A tyrosine on a helix of the target, the terminase large subunit, marked one side of the binding site. Nearby ran an exposed target strand, which paired with the third strand of a 69-residue minibinder. All structures and outcomes here were computed, and none was measured.

Target sequence: MSFSSARNSGRDIAAGFSPPRRMPISEAVRKFMRVPKGAGNSVPWDPELTPYIIEPMNCLSSREYDAVIFVGPARTGKTIGLIDGWIVYTIVCDPSDMLVVQMTEDKAREHSKKRLDRTFRSSAAVKKRMSPRRNDNNVHDKTFRDGSFLKIGWPSVNIMSSSDYRFVALTDYDRFPENIDSEGDGFSLASKRTTTFMSAGMTLVESSPGRDICDTK

Starting binder and first lead: EEKEVETIKDADDGSGLRVRFRFPDDEDGMLILMVLKRKTFTFDLNPLIKLLSESLKESELREILELLR

The predicted pose of the binder on its target:
């Protein structure tokens, strides 16, 4: 009895310290991510508002694919659900080195400061994973408690060719330069960053539809 | 008419491509989900991504799906 109880306590402790179980990204985002609404307010993420983004989100965690390409307008929820949701999922459920590429340095800074910092502060699960050191949470470089690393950058060879990442997200890909510093297109460079991880790597390309949607006059 | 069209292309080496077009009734556009199974193709996806990001009519997108089969 007492020996069995000690072993059960060991298993309970191990289960408590195990990485979170793999779950669909849409479920993780619903549980762990809140959407900032300004003035320090936030609301739960609501998958019913953007139902078309669910399948792309869950393809990222399915382990069935090496790349996901999503083309759709902003009202599909791709910015919050797909991009920020994948970041939160990675931090909480599948900690790994991740690179997120915005089309410019200014957009990368905006993403980090206006969206990610706010989203992280509103998520208890993410806060538990954040490093206690202030020097670990910079605008473009974030290191988490478990040593995993998040880079928020832009299309440059120095960013896209200098390190390997298990996960790479290319955002606003329709706005990327066709050739990055004469070294190739963004998808080719991103795919090379995940190669070390073989089938465990994932590259996301997120793009907007072309100018006919802007049939604006 | 069908508001969703899907093409699946699998190869013997375990690589594969799945492309889904969806044309929501209440939106000004389309949604394209493309996924790659396993392995880098020698196929250059960048021109395809650029083409799919263009504003295309439903008939042109369905033609692209037939070419991918």
């Amino acid at each position: 009895m007492s020996f069995s109880s000690a072993r059960n306590s060991g298993r309970d402790i191990a289960a408590g310290f195990s990485p979170p179980r793999r779950m669909p990204i849409s479920e993780a985002v619903r549980k762990f991510m809140r959407v900032p609404k300004g003035a320090g307010n936030s609301v739960p993420w609501d998958p019913e508002l953007t139902p078309y983004i669910i399948e792309p989100m869950n393809c990222l965690s399915s382990r069935e694919y090496d790349a996901v390409i999503f083309v759709g307008p902003a009202r599909t929820g791709k910015t919050i659900g797909l991009i920020d949701g994948w970041i939160v999922y990675t931090i909480v459920c599948d900690p790994s080195d991740m690179l997120v590429v915005q089309m410019t340095e200014d957009k990368a800074r905006e993403h980090s400061k206006k969206r990610l910092d706010r989203t992280f502060r509103s998520s208890a699960a993410v806060k538990k994973r954040m490093s206690p050191r202030r020097n670990d949470n910079n605008v473009h470089d974030k290191t988490f408690r478990d040593g995993s690393f998040l880079k928020i950058g832009w299309p440059s060879v120095n960013i896209m060719s200098s390190s390997d990442y298990r996960f790479v997200a290319l955002t606003d890909y329709d706005r990327f330069p066709e050739n990055i510093d004469s070294e190739g297109d963004g998808f080719s460079l991103a795919s090379k960053r995940t190669t070390t991880f073989m089938s465990a790597g994932m590259t996301l390309v997120e793009s907007s539809p072309g100018r006919d949607i802007c049939d604006t006059k | 008419e069908e508001k969703e069209v899907e093409t699946i292309k699998d190869a013997d080496d375990g690589s594969g491509l799945r492309v889904r077009f969806r044309f929501p009734d209440d939106e000004d556009g389309m949604l394209i989900l493309m996924v790659l199974k396993r392995k880098t193709f020698t196929f250059d996806l960048n021109p395809l991504i650029k083409l799919l990001s263009e504003s295309l009519k439903e008939s042109e997108l369905r033609e692209i799906l037939e070419l991918l089969r």

## Candidate 1: E27P+L33T

Introduced into the binder, E27P+L33T gave a severely compromised predicted affinity. Strand residue L33 had rested against target E55 and P56, while loop residue E27 grazed that tyrosine, Y52. No reliable pose emerged. Threonine offers less nonpolar surface and proline restricts the backbone, so either could have been responsible.

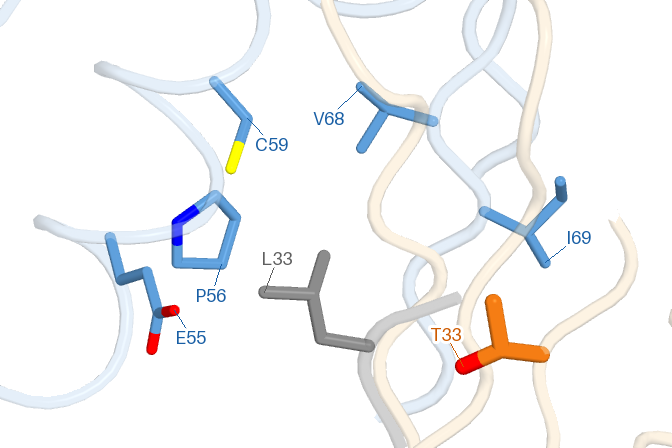
L33T laid onto the earlier pose near target E55, P56 and C59, with the old side chain gray, the new orange and target residues blue. Only one of the repeated predictions is pictured each time, with dashes for its possible hydrogen bonds; the description keeps to bonds found in a majority of the models.

## Candidate 2: R20K+K37R+L56K

R20K+K37R+L56K favored predicted binding, and this became the current lead. On the second strand, K20 kept the salt bridge to target E55, while loop residue K56 only brushed the target. K37 had leaned on target Y65; R37 instead formed backbone hydrogen bonds with D66 and A67, a salt bridge with D66, and packing against A67 and F187.

The binder's third strand slid by one residue: L33 now paired with target V71, and M34 faced target E55. Arginine's reach and charge may have suited this alignment, though no change was tested alone.

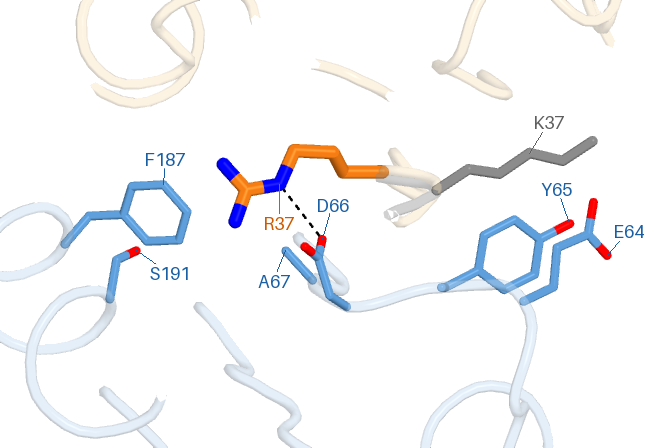
K37R beside target Y65, D66, A67 and F187.

## Candidate 3: I32H+L33F

The computed outcome of I32H+L33F was a greatly destabilized complex. On the third strand, I32 had nestled among target Y52, F70 and T76, and L33 had paired with target V71. The variant could not be placed with confidence. Polar histidine may have suited that largely aromatic patch poorly, or phenylalanine may have crowded the pairing.

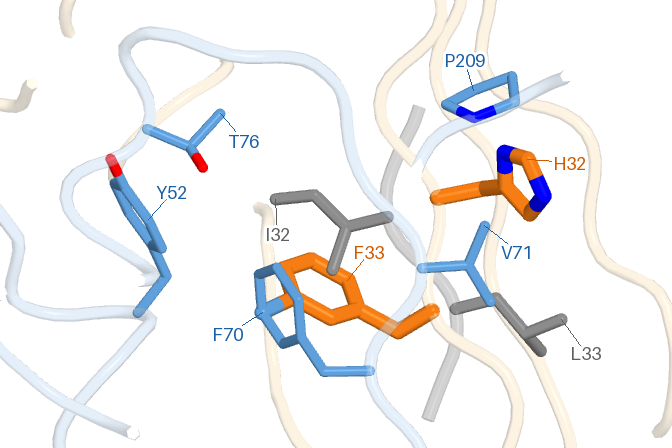
I32H+L33F with target Y52, F70, V71 and T76.

## Candidate 4: M34Y+S55V

The binder was altered by M34Y+S55V. Its modelled grip tightened greatly, making this the current lead. M34 had lain against target E55, P56 and C59. Y34 kept the first two, reached F70 and hydrogen-bonded to E55, plausibly because tyrosine combines a broad ring with a polar tip. Loop residue V55 lost serine's backbone bond to target G210, but binder S53 took it over.

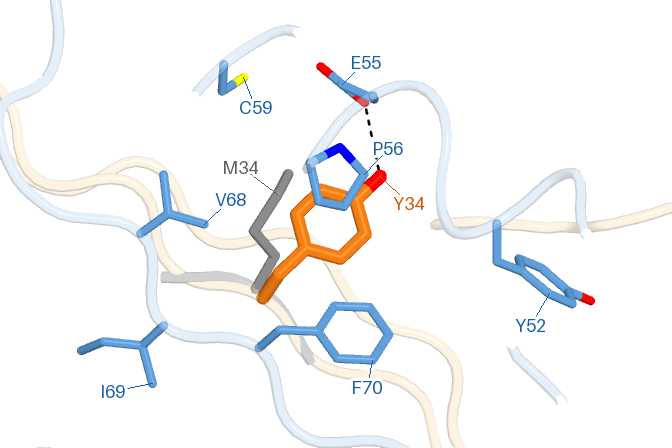
M34Y against target E55, P56, C59 and F70.

## Candidate 5: Y34T+I49K

Variant Y34T+I49K was predicted to be strongly affinity-lowering. I49, on the binder's helix, had sat among target I69, Y173, F187 and V205, where burying a lysine charge would probably be costly. Threonine also removed the ring that had covered target P56 and F70. Without a dependable pose, both explanations remained inferences.

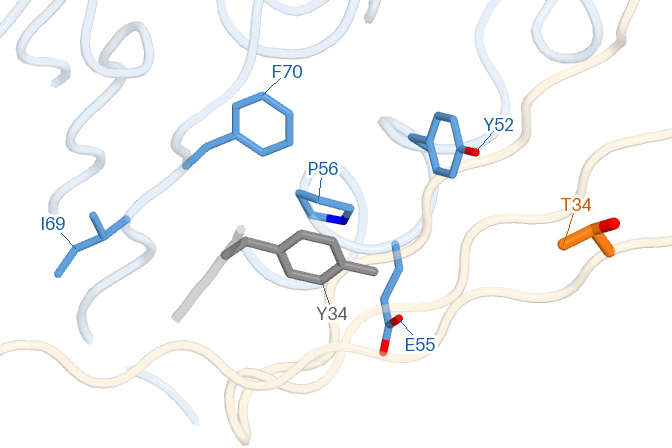
Y34T laid onto the earlier pose near target E55, P56 and F70.

## Candidate 6: P24Y+M30I

P24Y+M30I was expected to weaken the complex substantially. Both changes lay in the loop before the third strand. Y24 gained contact with target Y52, but where M30 had spread across target Y52, P73 and R75, I30 only skimmed V71 through P73. Branched isoleucine may have lacked methionine's flexible reach.

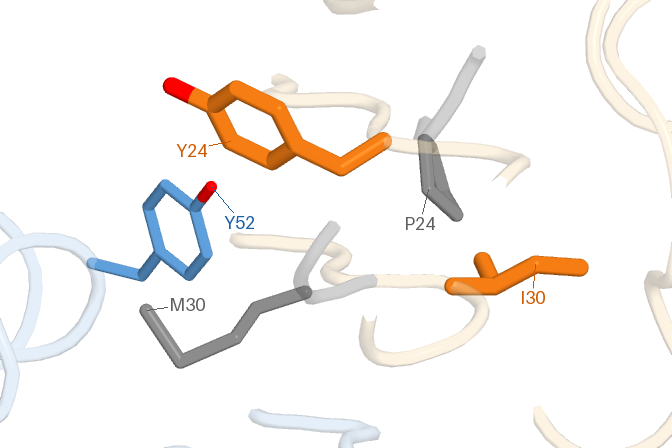
P24Y+M30I near target Y52, with the old binder laid onto the new pose.

## Candidate 7: R18K+L33M

Introducing R18K+L33M roughly conserved predicted affinity, and the current lead stayed. On the second strand, K18 replaced a glancing contact with target Y65 by a salt bridge to E55. M33 kept the backbone bond to target V71 and added packing there. These extra contacts brought no evident net benefit.

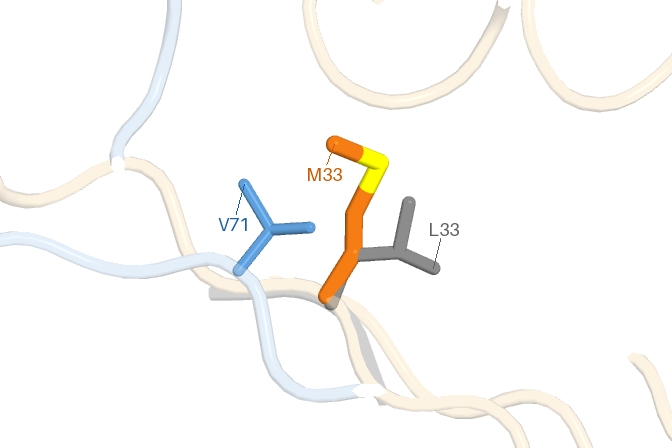
L33M beside target V71.

## Candidate 8: E27L+I32V

E27L+I32V disfavored modelled binding. L27 merely brushed target Y52, while the smaller V32 left target Y52 and T76 to sit against P56 and F70. The strand slipped, with binder L31 replacing L33 opposite target V71, and binder M30 lost target P73 and R75. Isoleucine's extra carbon may have helped hold the alignment.

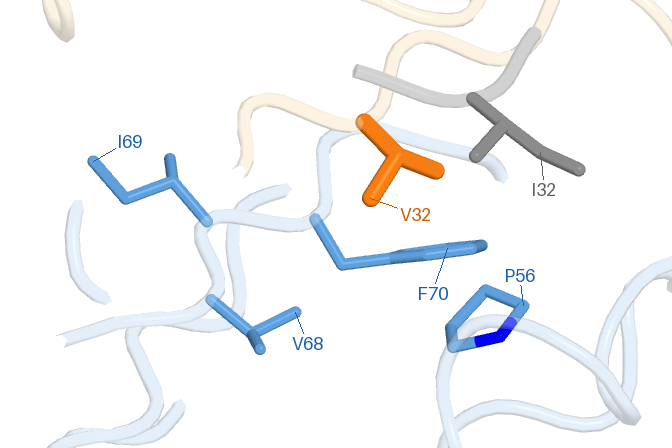
I32V near target P56 and F70, with the old binder laid onto the new pose.

## Candidate 9: E27Y+Y34I

The predicted outcome of E27Y+Y34I was a less stable complex. Previously free, position 27 now met target P73 and R75, which binder M30 relinquished. I34 abandoned target E55, P56 and F70 to pair with I69, as M34 had at the start. The new loop contacts apparently did not offset this rearrangement.

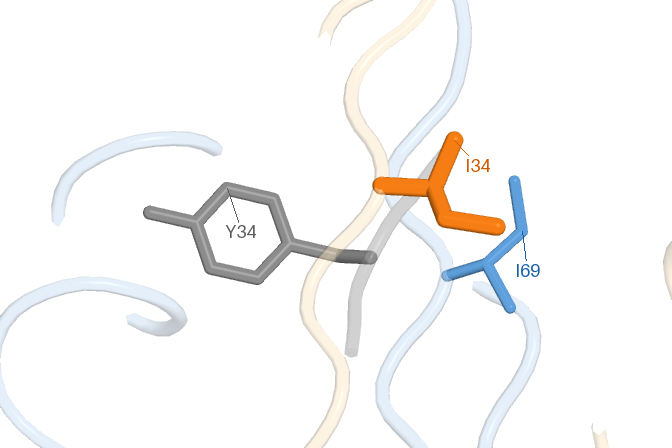
Y34I beside target I69, with the old binder laid onto the new pose.

## Candidate 10: Y34F+I49H

With Y34F+I49H, the binder's computed grip loosened sharply. Lacking a hydroxyl, F34 lost the hydrogen bond to target E55, and its F70 contact also disappeared. H49 retained target Y173, reached D174 and hydrogen-bonded to S207, but gave up I69, F187 and V205. A polar bond was probably poor compensation for that hydrophobic packing, though either change could have dominated.

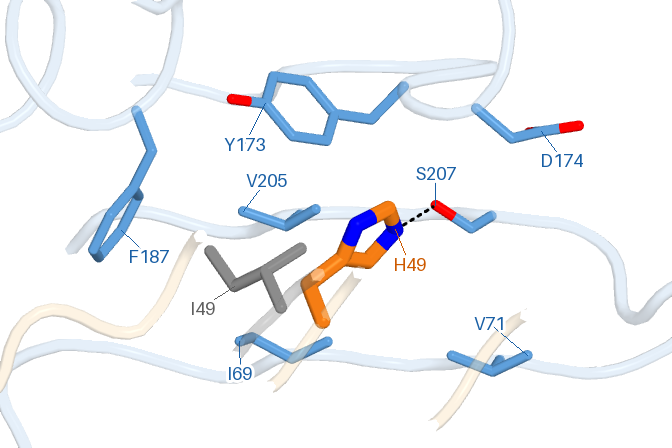
I49H among target I69, Y173, D174, F187 and S207.

## Candidate 11: V5Y+K50R

Variant V5Y+K50R was predicted to be affinity-enhancing and became the current lead. Neither position had touched the target consistently. Now loop residue Y5 lay against target Y52, while helix residue R50 stretched along target Y173, F176 and E178, hydrogen-bonding to the backbone of F176 and P177. An aromatic ring and arginine's multiple donors seemingly extended the interface at both ends.

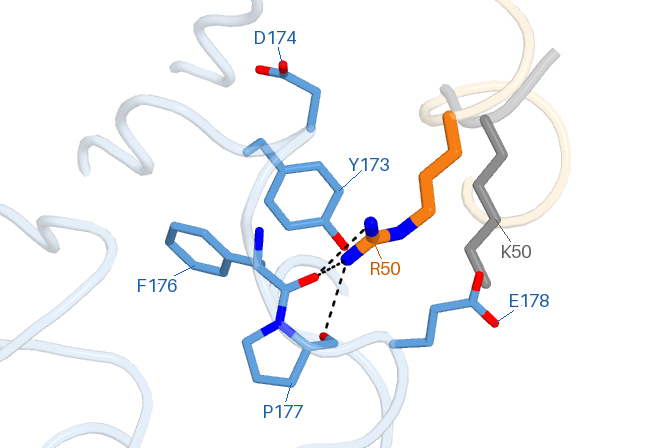
K50R with target Y173, F176, P177 and E178.

## Candidate 12: E2A+L33M

E2A+L33M was expected to weaken the complex. Position 2, near the binder's amino terminus, had no lasting contact in either form, and M33 again added packing on target V71. Binder N46 lost its bond to target S188, and binder D44 approached the similarly charged target D185, but the changed residues' own contacts did not explain the decline.

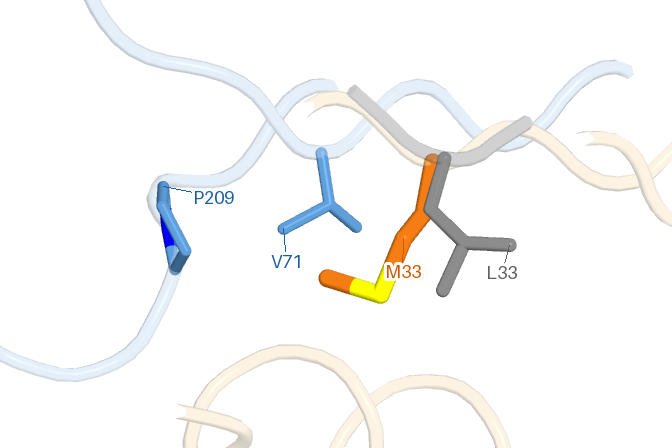
L33M near target V71 and P209.

## Candidate 13: D28E+L36I

Once introduced, D28E+L36I left predicted affinity badly compromised. Loop residue E28 touched target R75 but lacked the hydrogen bond made by D28's backbone. On the strand, L36 had fitted against target C59, Y65 and V68, whereas I36 only grazed E64 through D66. The pose shifted, and the losses could not be assigned to one change.

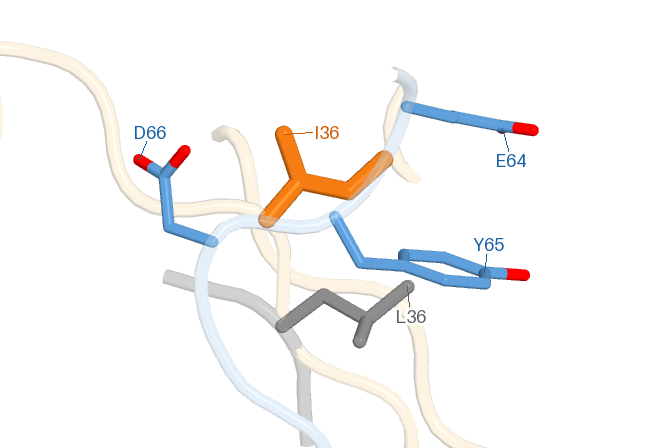
L36I near target E64, Y65 and D66, with the old binder laid onto the new pose.

## Candidate 14: E2A+N46D

E2A+N46D strongly disfavored predicted binding. Position 2 again made no stable contact. On the helix, N46 had hydrogen-bonded to target D185 and S188; D46 bonded to target Y173 instead and put a negative charge beside D185, as did binder D44. Repulsion was a likely cause, although E2A may have contributed.

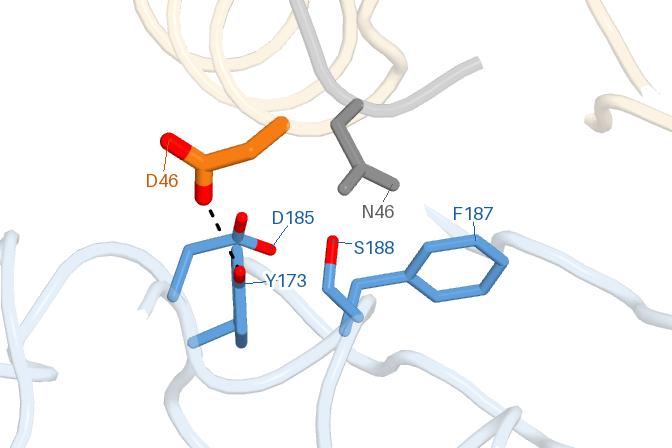
N46D beside target Y173, D185 and S188.

## Candidate 15: P24Y+L36I+T42P

The modelled outcome of P24Y+L36I+T42P was a much less stable complex. Y24 gained packing and a hydrogen bond with target Y52, I36 retained target C59, Y65 and V68, and loop position 42 stayed out of contact. These contacts left the drop unexplained. Elsewhere, binder D28 lost its bond to target R75, and binder R37 left target F187.

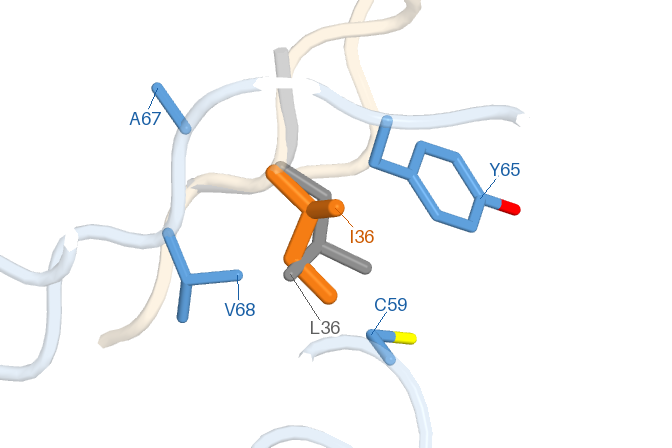
L36I against target C59, Y65 and V68.

## Candidate 16: R22T+L33V

The binder was altered by R22T+L33V, and its predicted grip loosened markedly. On the second strand, T22 lost only a faint touch on target Y52, while V33 preserved the backbone bond to target V71. Binder N46 switched from target S188 to Y173. Such small differences did not account for so large an effect.

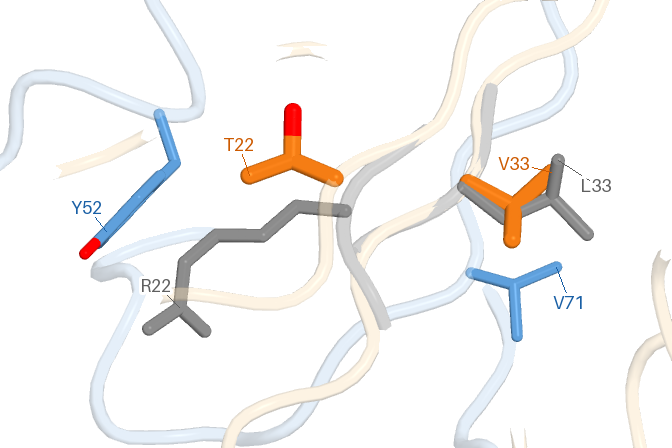
R22T+L33V with target Y52 and V71.

## What the predictions favored

Candidate 11 was the best overall, with predicted binding far better than the start. It carried V5Y+R20K+M34Y+K37R+K50R+S55V+L56K.

Final sequence: EEKEYETIKDADDGSGLRVKFRFPDDEDGMLILYVLRRKTFTFDLNPLIRLLSEVKKESELREILELLR

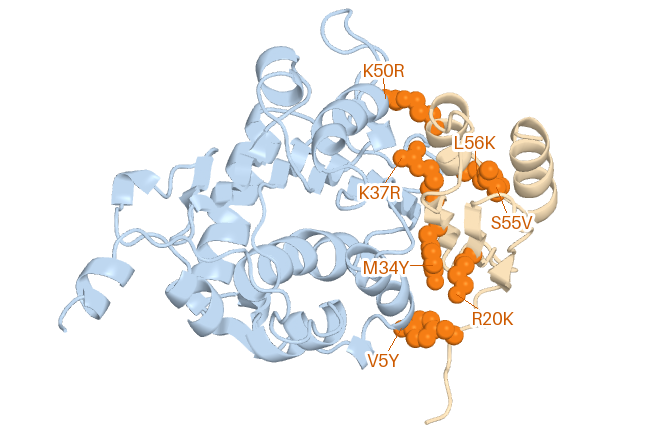
The whole final complex, with the target pale blue, the binder pale orange and side chains differing from the start as orange spheres.

The predictions favored a binder strand whose backbone paired at positions 33, 35 and 37 with target V71, I69 and A67/D66. Along it, the preferred side chains were isoleucine at 32 against target Y52 and F70, tyrosine at 34 bonding to target E55, leucine at 36 against target Y65, and arginine at 37 beside target D66.

On the binder's helix, they favored a neutral amide at 46 near target D185, a hydrophobic residue at 49 against target I69 and F187, and arginine at 50 reaching the target backbone. An aromatic at binder position 5 and flexible methionine at 30 covered target Y52, while a positive charge at 20 met target E55.

Designs fared worse with smaller or polar residues at binder position 32, loss of tyrosine at 34, beta-branched residues at 30, 33 or 36, an acid at 46, or polar residues at 49. Because every change came with another, these preferences remained inferences from combinations.